# Reading an antibody interface with YhfU, edit by edit

Our target is YhfU, an uncharacterized protein from Escherichia coli O6:H1, with this sequence: MKKIGVAGLQREQIKKTIEATAPGCFEVFIHNDMEAAMKVKSGQLDYYIGACNTGAGAALSIAIAVIGYNKSCTIAKPGIKAKDEHIAKMIAEGKVAFGLSVEHVEHAIPMLINHLK

Our starting binder is an antibody Fv: VH: EVQLVQSGAEVKKPGASVKVSCKASGYTFIFDSSHWVRQAPGQGLEWIGGIIPLSGYAFYRRKFQGRVTMTADTSTSTVYMELSSLRSEDTAVYYCARTNFRLSTAFLYWGQGTLVTVSS VL: DVQVTQSPSSLSASVGDRVTITCRSSQSLLDRFGKNFLSWYLHKPGKAPQLLIYEATNRLSGVPDRFSGSGSGTDFTLTISSLQPEDFATYYCQQKEGMIRTFGQGTKVEIK

Modelled complex:
């Protein structure tokens, strides 16, 4: 069972959305940004998801600093919804840390989770 | 072209505090982390700590915890290091450094250095 | 904190010599994605340090190809294949664990 760390804004809502989208597929943990990033780096978590106001804010900046930019991406920006093809490409490239604008949580999280399961 | 420009040399008495600034000019990204490194006379490079400006998350070498504070003003692309309870062994050239997050977490850009002299 | 130890502390060499500097870490710097969090810097008196090698083996653009980095895990090497007069400097390795960095003590390279 894959393990997901959720941090940043609306993290409880993100956890609920993951559990609703893919029941029984993931173990979801609420962490602060640094804790989640360090656990992804060590392999204790498989993925990191962080929401902020800009989609590339504080949460993702910590993940980039710990894990690296080549394993991180933004899947939805202010005013720009997530695109299924882009998420598929990012996962194929080995991305494990995902940032998004909080306004897109309800749309983008199900799309991401369907690709990760 | 990224340039890091630091504030000028400082002379302080033991027990005082010093605040050194580092302003980035040219293209900058707030996802880059900013760091402070010093070299005392006759010594090697010593990492003091750093900050992720967008988050305000600062992190310090254990030896400096309690004496150092790092802050960032993203609106002016400036980071600061304040070192308190100065001692003569804090006399050093202080460098700011910055990553390029798209390349690596290594220190790609460096300021010119700021000499801080602590003497009675 | 993770410690890094450089060897030698200093050396003298002639122009054209092959120079090797080693850096040993107290803990593995290799992450689960195959990345080594080890970098090499050059530092000359009166100047800011300069990045040479990042992630153990990647030469920064603009750095001469006589500089190369190798190693993984705990043991790393910086090699200067043919020492030039401008290579007189002190060389530092630096590790990163989480957000914490540690420099090696430095290796001073002097021209004979």
């Amino acid at each position: 069972m894959k393990k997901i760390g959720v941090a940043g804004l609306q993290r409880e809502q993100i956890k609920k959305t993951i559990e609703a989208t893919a029941p029984g597929c993931f173990e979801v943990f609420i962490h602060n940004d640094m804790e989640a990033a360090m656990k992804v780096k060590s392999g204790q978590l498989d993925y990191y998801i962080g929401a902020c106001n800009t989609g590339a804010g504080a949460a993702l900046s910590i993940a980039i600093a710990v894990i690296g930019y080549n394993k991180s991406c933004t899947i939805a920006k202010p005013g720009i919804k997530a695109k299924d093809e882009h998420i598929a490409k990012m996962i194929a490239e080995g991305k494990v840390a995902f940032g998004l604008s909080v306004e897109h949580v309800e749309h983008a999280i199900p799309m991401l989770i369907n690709h990760l399961k | 072209e990224v340039q890091l420009v630091q504030s000028g040399a400082e002379v302080k008495k033991p027990g005082a505090s010093v605040k050194v600034s580092c302003k980035a000019s040219g293209y900058t990204f707030i996802f880059d982390s900013s760091h402070w490194v010093r070299q005392a006379p006759g010594q090697g490079l010593e990492w003091i700590g750093g900050i992720i400006p967008l988050s305000g998350y600062a992190f310090y070498r254990r030896k400096f915890q309690g004496r150092v504070t790092m802050t960032a003003d993203t609106s002016t692309s400036t980071v600061y290091m304040e070192l308190s309870s100065l001692r003569s062994e804090d006399t050093a050239v202080y460098y700011c450094a910055r990553t390029n997050f798209r390349l690596s977490t290594a220190f790609l850009y460096w300021g010119q250095g700021t000499l801080v002299t602590v003497s009675s | 904190d993770v410690q890094v130890t450089q060897s030698p502390s200093s050396l003298s060499a002639s122009v054209g010599d092959r120079v090797t500097i080693t850096c040993r870490s107290s803990q593995s710097l290799l992450d689960r994605f195959g990345k080594n969090f080890l970098s090499w810097y050059l530092h000359k008196p009166g100047k800011a340090p300069q990045l040479l090698i990042y992630e153990a083996t990647n030469r920064l653009s603009g750095v001469p190809d006589r500089f190369s980095g190798s190693g993984s895990g705990t043991d790393f090497t910086l090699t200067i294949s043919s020492l030039q007069p401008e290579d007189f400097a002190t060389y530092y390795c630096q590790q990163k664990e989480g957000m914490i960095r540690t420099f090696g003590q430095g290796t001073k390279v002097e021209i004979k």

We mark heavy-chain residues with H: and light-chain residues with L:, and leave target residues without a prefix. Numbering runs sequentially along each chain. Every structure and binding effect here comes from computation rather than measurement.

Let's look at the site. One helical stretch of the target presents Met34, Met38, Val40 and Lys41, followed by a loop carrying Gly43, Leu45 and Asp46. Another presents a largely nonpolar surface from Ala58 to Ile67, with the loop residues Ala56 and Gly57 before it and Tyr69 and Lys71 after it. Val96 also contributes.

We compare each mutant with the best design so far, which we call the reference. At first, that is the starting Fv.

## L:M99L

We begin in CDR-L3 with L:M99L, which is expected to enhance affinity. L:Met99 rests against Met34 and Ala65, and leucine keeps both partners while adding Val66. Its branched, less flexible side chain probably fits this nonpolar patch more snugly. Some heavy-chain contacts go, including a hydrogen bond from H:Arg102 to Tyr69, but on balance this mutant becomes the reference.

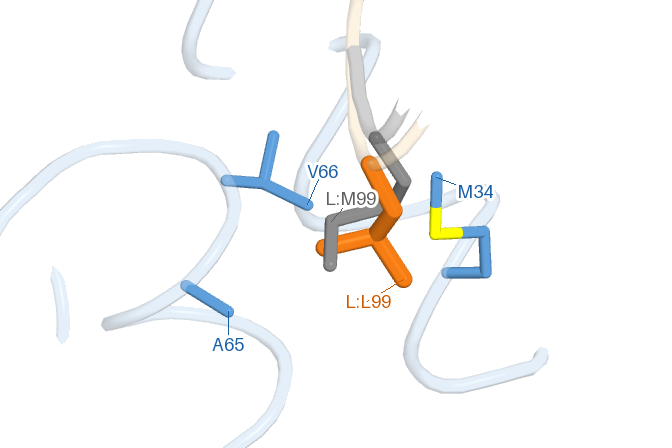
Here is L:M99L with Met34, Ala65 and Val66, the old side chain in gray, the new one in orange and the target residues in blue. Throughout, dashed lines are the polar contacts of just the one model drawn; a bond that most other predictions lack is treated as absent in the text.

## H:R102L, L:E97D and L:I100L

Next we combine H:R102L in CDR-H3 with L:E97D and L:I100L in CDR-L3, and predicted affinity stays about the same. H:Leu102 gives up the arginine's contact with Tyr69, while H:Phe29 picks up that ring. The light-chain positions are peripheral: either acid at L:97 only grazes the target, and neither residue at L:100 holds a steady contact. We keep the reference.

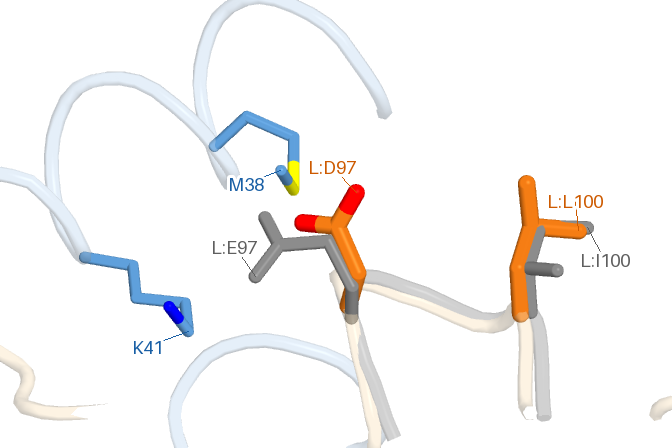
The edits L:E97D and L:I100L appear with the target's Met38 and Lys41.

## L:F37D

In CDR-L1, L:F37D gives a predicted gain. L:Phe37 lies against Lys41, whereas aspartate forms a salt bridge with it. Nearby L:Asp31 now also pairs with that lysine, and H:Ser55 gains a hydrogen bond to Ser61. A negative charge plausibly serves Lys41 better than the phenyl ring does, although the adjustments elsewhere may contribute. We carry L:Asp37 forward.

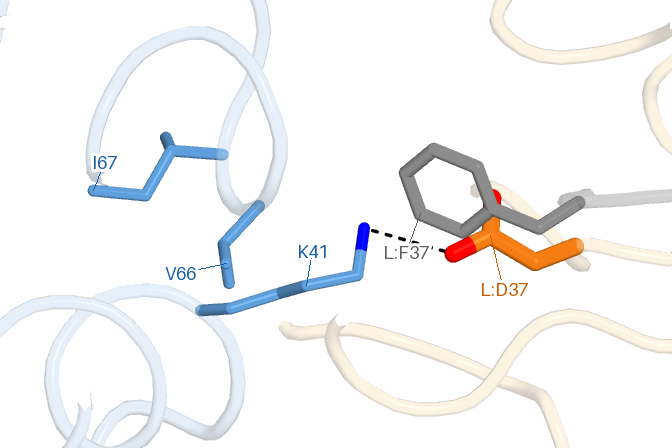
We see L:F37D beside the target's Lys41, Val66 and Ile67.

## H:Y57W

Moving to CDR-H2, we try H:Y57W, and it underperforms in silico. Tryptophan touches Met34 and Ile62 just as tyrosine does in this reference, so its own partners don't explain the result. Elsewhere, H:Ser55 loses its hydrogen bond to Ser61, and H:Phe31 shifts away from Gly57 and Tyr69. The larger ring may disturb how the heavy chain sits. H:Tyr57 stays.

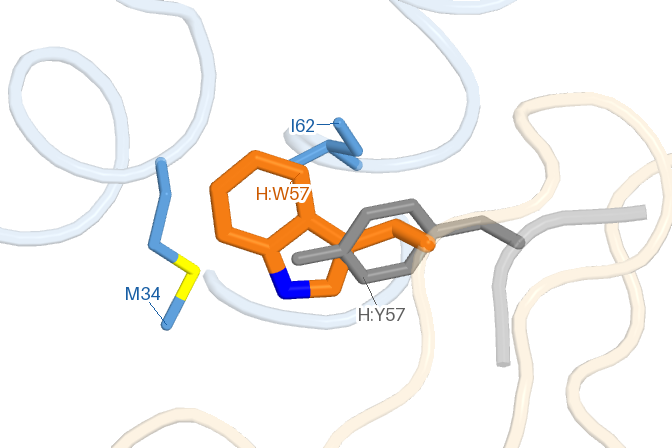
This view shows H:Y57W with the target's Met34 and Ile62.

## L:F33R

The CDR-L1 edit L:F33R brings a large predicted loss. L:Phe33 nestles against Ile67, Lys71 and Val96. Arginine makes a hydrogen bond to Asn70, but it loses Ile67 and Val96 and puts a positive charge close to Lys71. Its neighbor L:Arg32 also loses a hydrogen bond to the Val40 backbone. Lost nonpolar contact and charge repulsion are both likely costs, and we retain the phenylalanine.

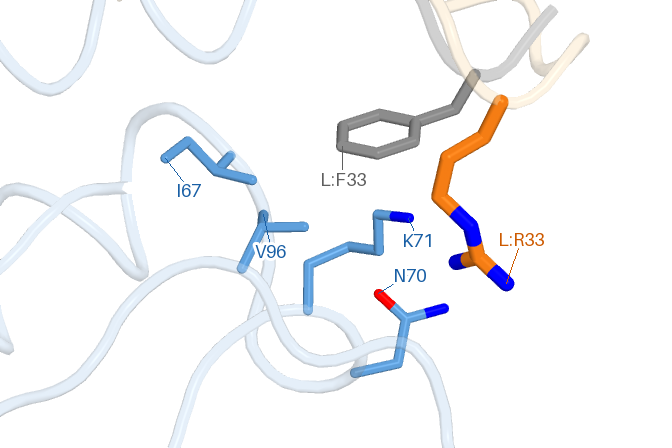
Around L:F33R are the target's Ile67, Asn70, Lys71 and Val96.

## L:R32L

Next door, L:R32L is expected to reduce affinity sharply. L:Arg32 makes hydrogen bonds to the backbone of Val40, Leu45 and Asp46, and its own backbone bonds with that of Lys41. Leucine is left with just a contact to Gly43. Where a helix gives way to a loop, backbone carbonyls are often available to hydrogen-bond donors. Arginine seems to exploit that here, as a hydrocarbon side chain cannot. L:Arg32 stays.

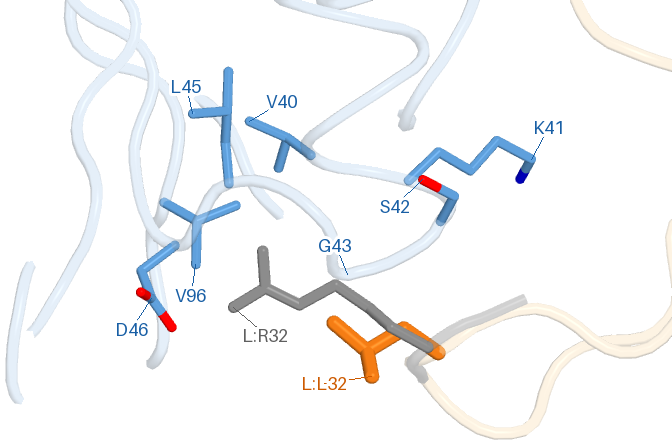
Here L:R32L is drawn with target residues including Val40, Lys41, Gly43, Leu45 and Asp46.

## H:S55A, H:F101V and H:T105N

Now we take H:S55A in CDR-H2 together with H:F101V and H:T105N in CDR-H3, and this mutant outperforms the reference in silico. H:Ala55 trades the serine's hydrogen bond to Ser61 for nonpolar contact with Ala58 and Ile62. H:Val101 keeps the phenylalanine's contact with Tyr69 and adds Ile64. Where H:Thr105 only brushes Ala65, asparagine settles against it and hydrogen-bonds to the backbone of Ile64 and Ala65.

Each change makes chemical sense, with compact nonpolar groups meeting the helix surface and an amide meeting its backbone. Because they arrive together, we cannot assign the benefit to any one of them. All three enter the reference.

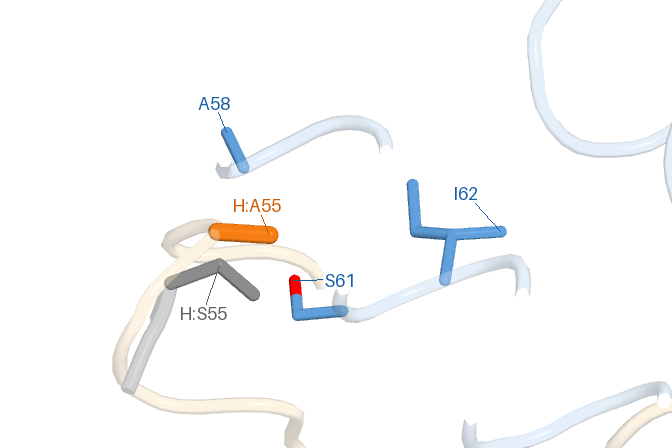
The edit H:S55A is shown with the target's Ala58, Ser61 and Ile62.

## H:F31Y, H:N105Q and L:G98A

With H:F31Y, H:N105Q and L:G98A, we see no clear predicted change. In CDR-H1, tyrosine keeps the phenylalanine's partners, Ala56, Ser61, Ile64 and Tyr69. Glutamine preserves the asparagine's hydrogen bonds, suggesting that either amide can serve. In CDR-L3, L:Ala98 makes firmer contact with Met38, while some CDR-L1 contacts slip. None of these edits is carried forward.

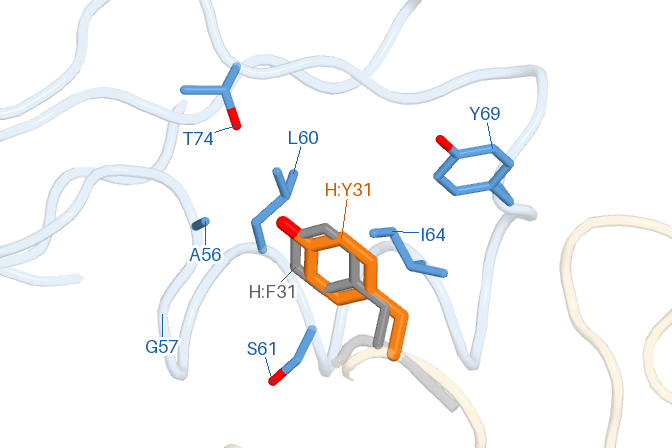
We see H:F31Y among target residues including Ala56, Ser61, Ile64 and Tyr69.

## L:D37W

Back in CDR-L1, L:D37W performs about as well as the reference in silico. The salt bridge from this position to Lys41 disappears, as does the one from L:Asp31. In exchange, tryptophan reaches Ile67, and L:Lys35 hydrogen-bonds to Asn70. The new contacts may offset the lost charge pairing, so the position appears to have more than one workable chemistry. We stay with aspartate.

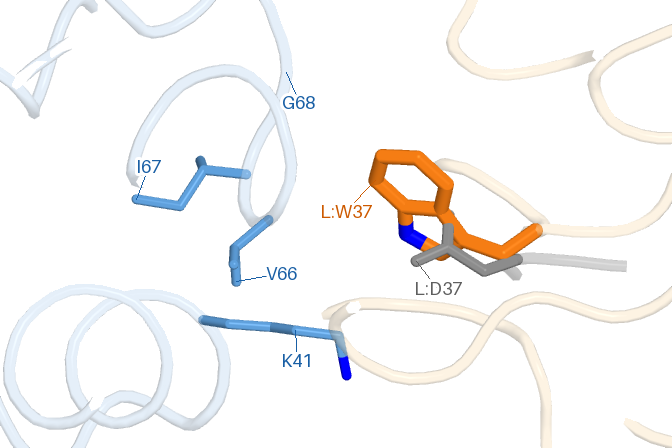
This is L:D37W with the target's Lys41, Val66, Ile67 and Gly68.

## H:L54A, H:R102G and L:K96R

Together, H:L54A, H:R102G and L:K96R are expected to leave affinity about where it is. Alanine in CDR-H2 only skims Gly57 and Ser61, which the leucine leans on, and glycine in CDR-H3 all but releases Tyr69. In CDR-L3, arginine reproduces the lysine's hydrogen bonds to the Ala65 and Val66 backbone, and its positive charge is likewise near Lys41. The trimmed side chains may contribute little, though opposing effects could cancel. The reference stands.

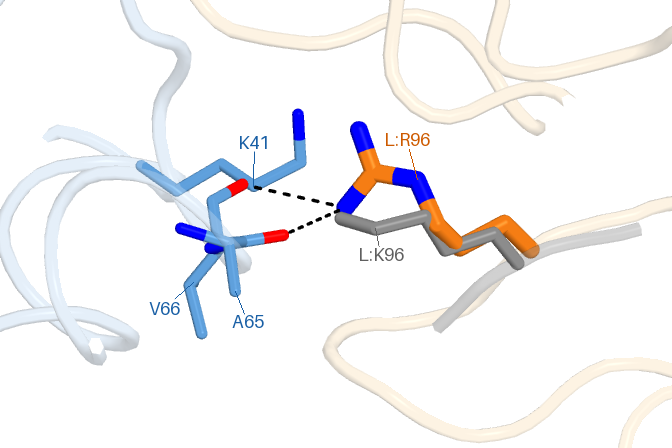
The edit L:K96R appears beside the target's Lys41, Ala65 and Val66.

## L:G98L

The single edit L:G98L yields neither a clear predicted gain nor a loss. Glycine hardly reaches the target, while leucine extends from CDR-L3 to Met38 and Lys41. As in the mutant with alanine here, the backbone hydrogen bond between L:Arg32 and Lys41 is lost. There seems to be room for a side chain but no net reward for adding one, so we keep glycine.

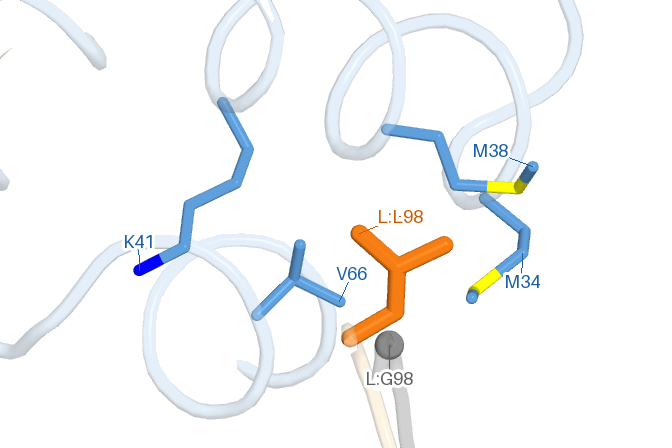
Around L:G98L are the target's Met34, Met38, Lys41 and Val66.

## H:F29L

In CDR-H1, H:F29L comes out roughly level in silico. Leucine takes over the phenylalanine's contact with Tyr69, which suggests that a nonpolar side chain suffices without an aromatic ring. Across the interface, L:Lys35 loses its hydrogen bond to the Ile67 backbone. The reference is unchanged.

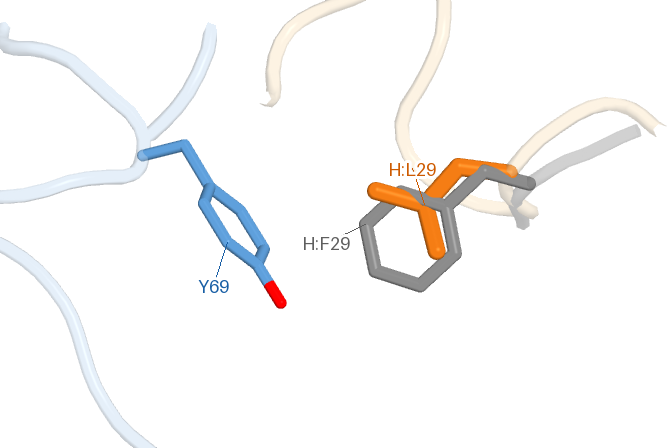
Here H:F29L is shown with the target's Tyr69.

## L:K35V

For L:K35V in CDR-L1, predicted affinity scarcely moves. Lysine donates a hydrogen bond to the Ile67 backbone, but it also sits near the positive charge of Lys41. Valine makes no lasting target contact. Removing an attraction and a repulsion together may leave the balance even. We retain L:Lys35.

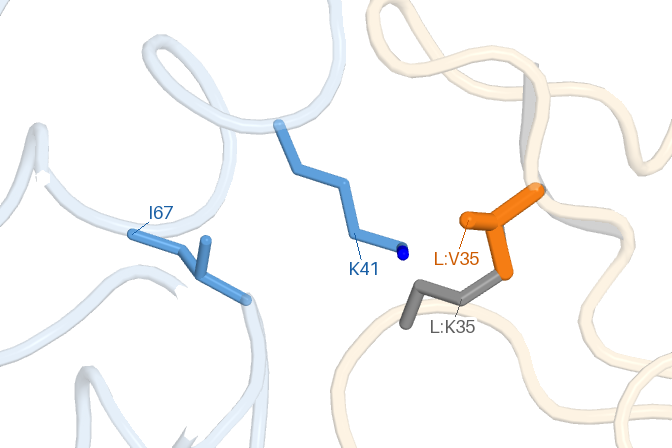
We see L:K35V with the target's Lys41 and Ile67.

## H:Y57L

Returning to CDR-H2, we find that H:Y57L roughly matches the reference in silico. Tyrosine's partner in this reference is Ile62, and leucine keeps that contact with no changes elsewhere. Taken with the tryptophan mutant, this suggests that moderate nonpolar bulk is enough and a larger ring system is harder to accommodate. Tyrosine remains.

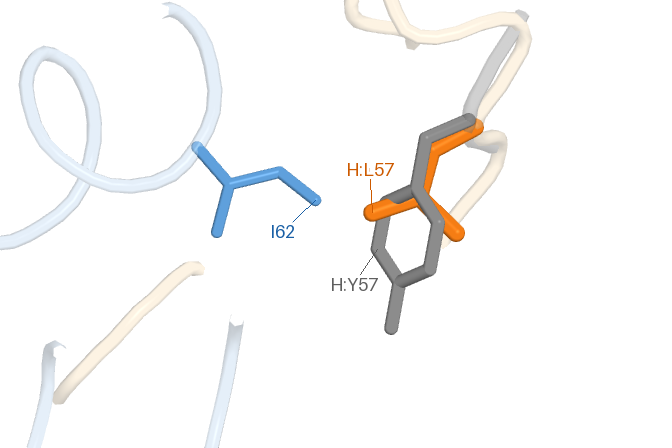
This view shows H:Y57L beside the target's Ile62.

## L:D31Q

The CDR-L1 edit L:D31Q is expected to have little effect on affinity. Glutamine still lies against Lys41 but cannot form the aspartate's salt bridge, and L:Arg32 and L:Phe33 shed some packing. With L:Asp37 still paired to that lysine, another acid may be dispensable. We leave the reference as it is.

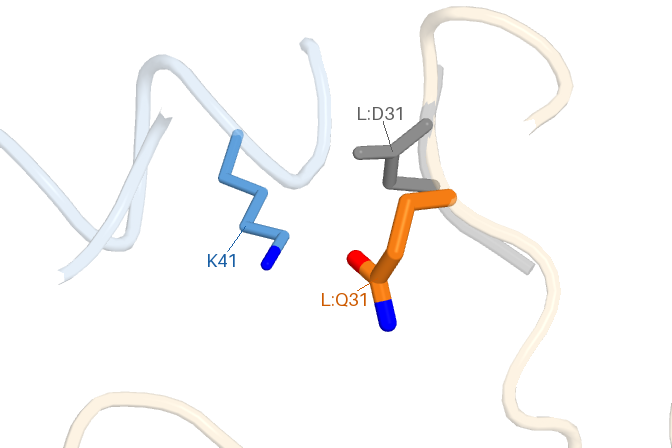
The edit L:D31Q is drawn with the target's Lys41.

## H:F31M

In CDR-H1, H:F31M gives no appreciable predicted change. Methionine holds on to Ala56 and Ile64 but loses the ring's contacts with Ser61 and Tyr69. Those contacts apparently add little, since this mutant and the one containing tyrosine both keep pace with phenylalanine. We keep H:Phe31.

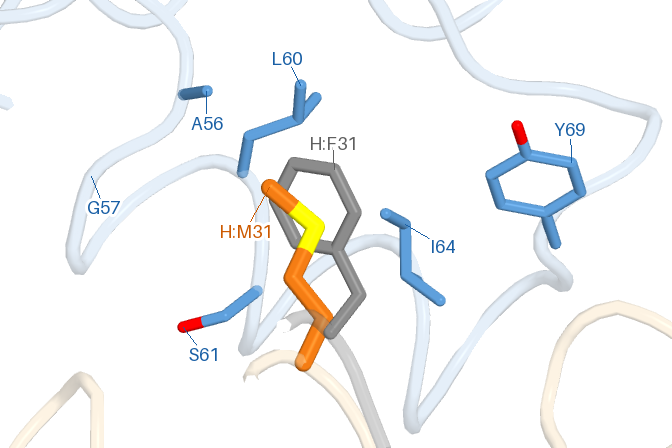
Here is H:F31M among target residues including Ala56, Ser61, Ile64 and Tyr69.

## What YhfU wants from a binder

The best design in the series carries L:M99L, L:F37D, H:S55A, H:F101V and H:T105N. It far outperforms the start in silico, and its interface is predicted with confidence.

Its sequence is: VH: EVQLVQSGAEVKKPGASVKVSCKASGYTFIFDSSHWVRQAPGQGLEWIGGIIPLAGYAFYRRKFQGRVTMTADTSTSTVYMELSSLRSEDTAVYYCARTNVRLSNAFLYWGQGTLVTVSS VL: DVQVTQSPSSLSASVGDRVTITCRSSQSLLDRFGKNDLSWYLHKPGKAPQLLIYEATNRLSGVPDRFSGSGSGTDFTLTISSLQPEDFATYYCQQKEGLIRTFGQGTKVEIK

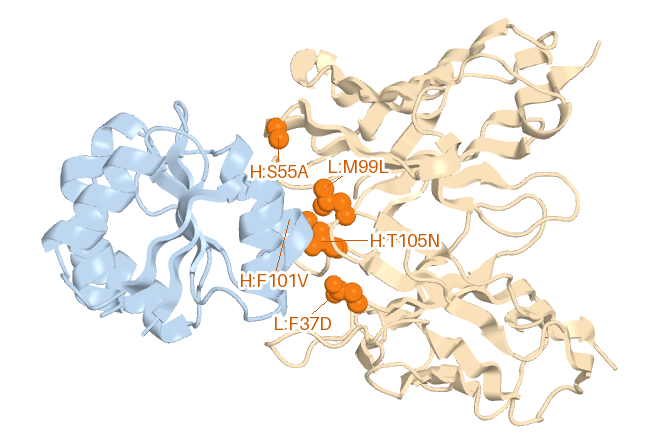
The whole complex shows the target in pale blue and the binder in pale orange, with side chains that differ from the start as orange spheres.

The predictions point most strongly to CDR-L1. They favor arginine at L:32, donating hydrogen bonds to the backbone of Val40, Leu45 and Asp46, and phenylalanine at L:33, against Ile67, Lys71 and Val96. At L:37, an aspartate paired with Lys41 is preferred to phenylalanine, though tryptophan reaching Ile67 does about as well as the acid.

Along the helix from Ala58 to Ile67, the predictions favor leucine at L:99 and, as a set, compact nonpolar residues at H:55 and H:101 with an amide at H:105. Positions H:29, H:31 and H:57 accept other medium-sized nonpolar side chains, and the charge at either L:31 or L:35 can go with little computed effect.

What the predictions warn against is replacing the hydrogen-bond donors of L:Arg32 with a hydrocarbon, putting a positive charge at L:33 beside Lys71 and, less severely, enlarging H:57 to tryptophan.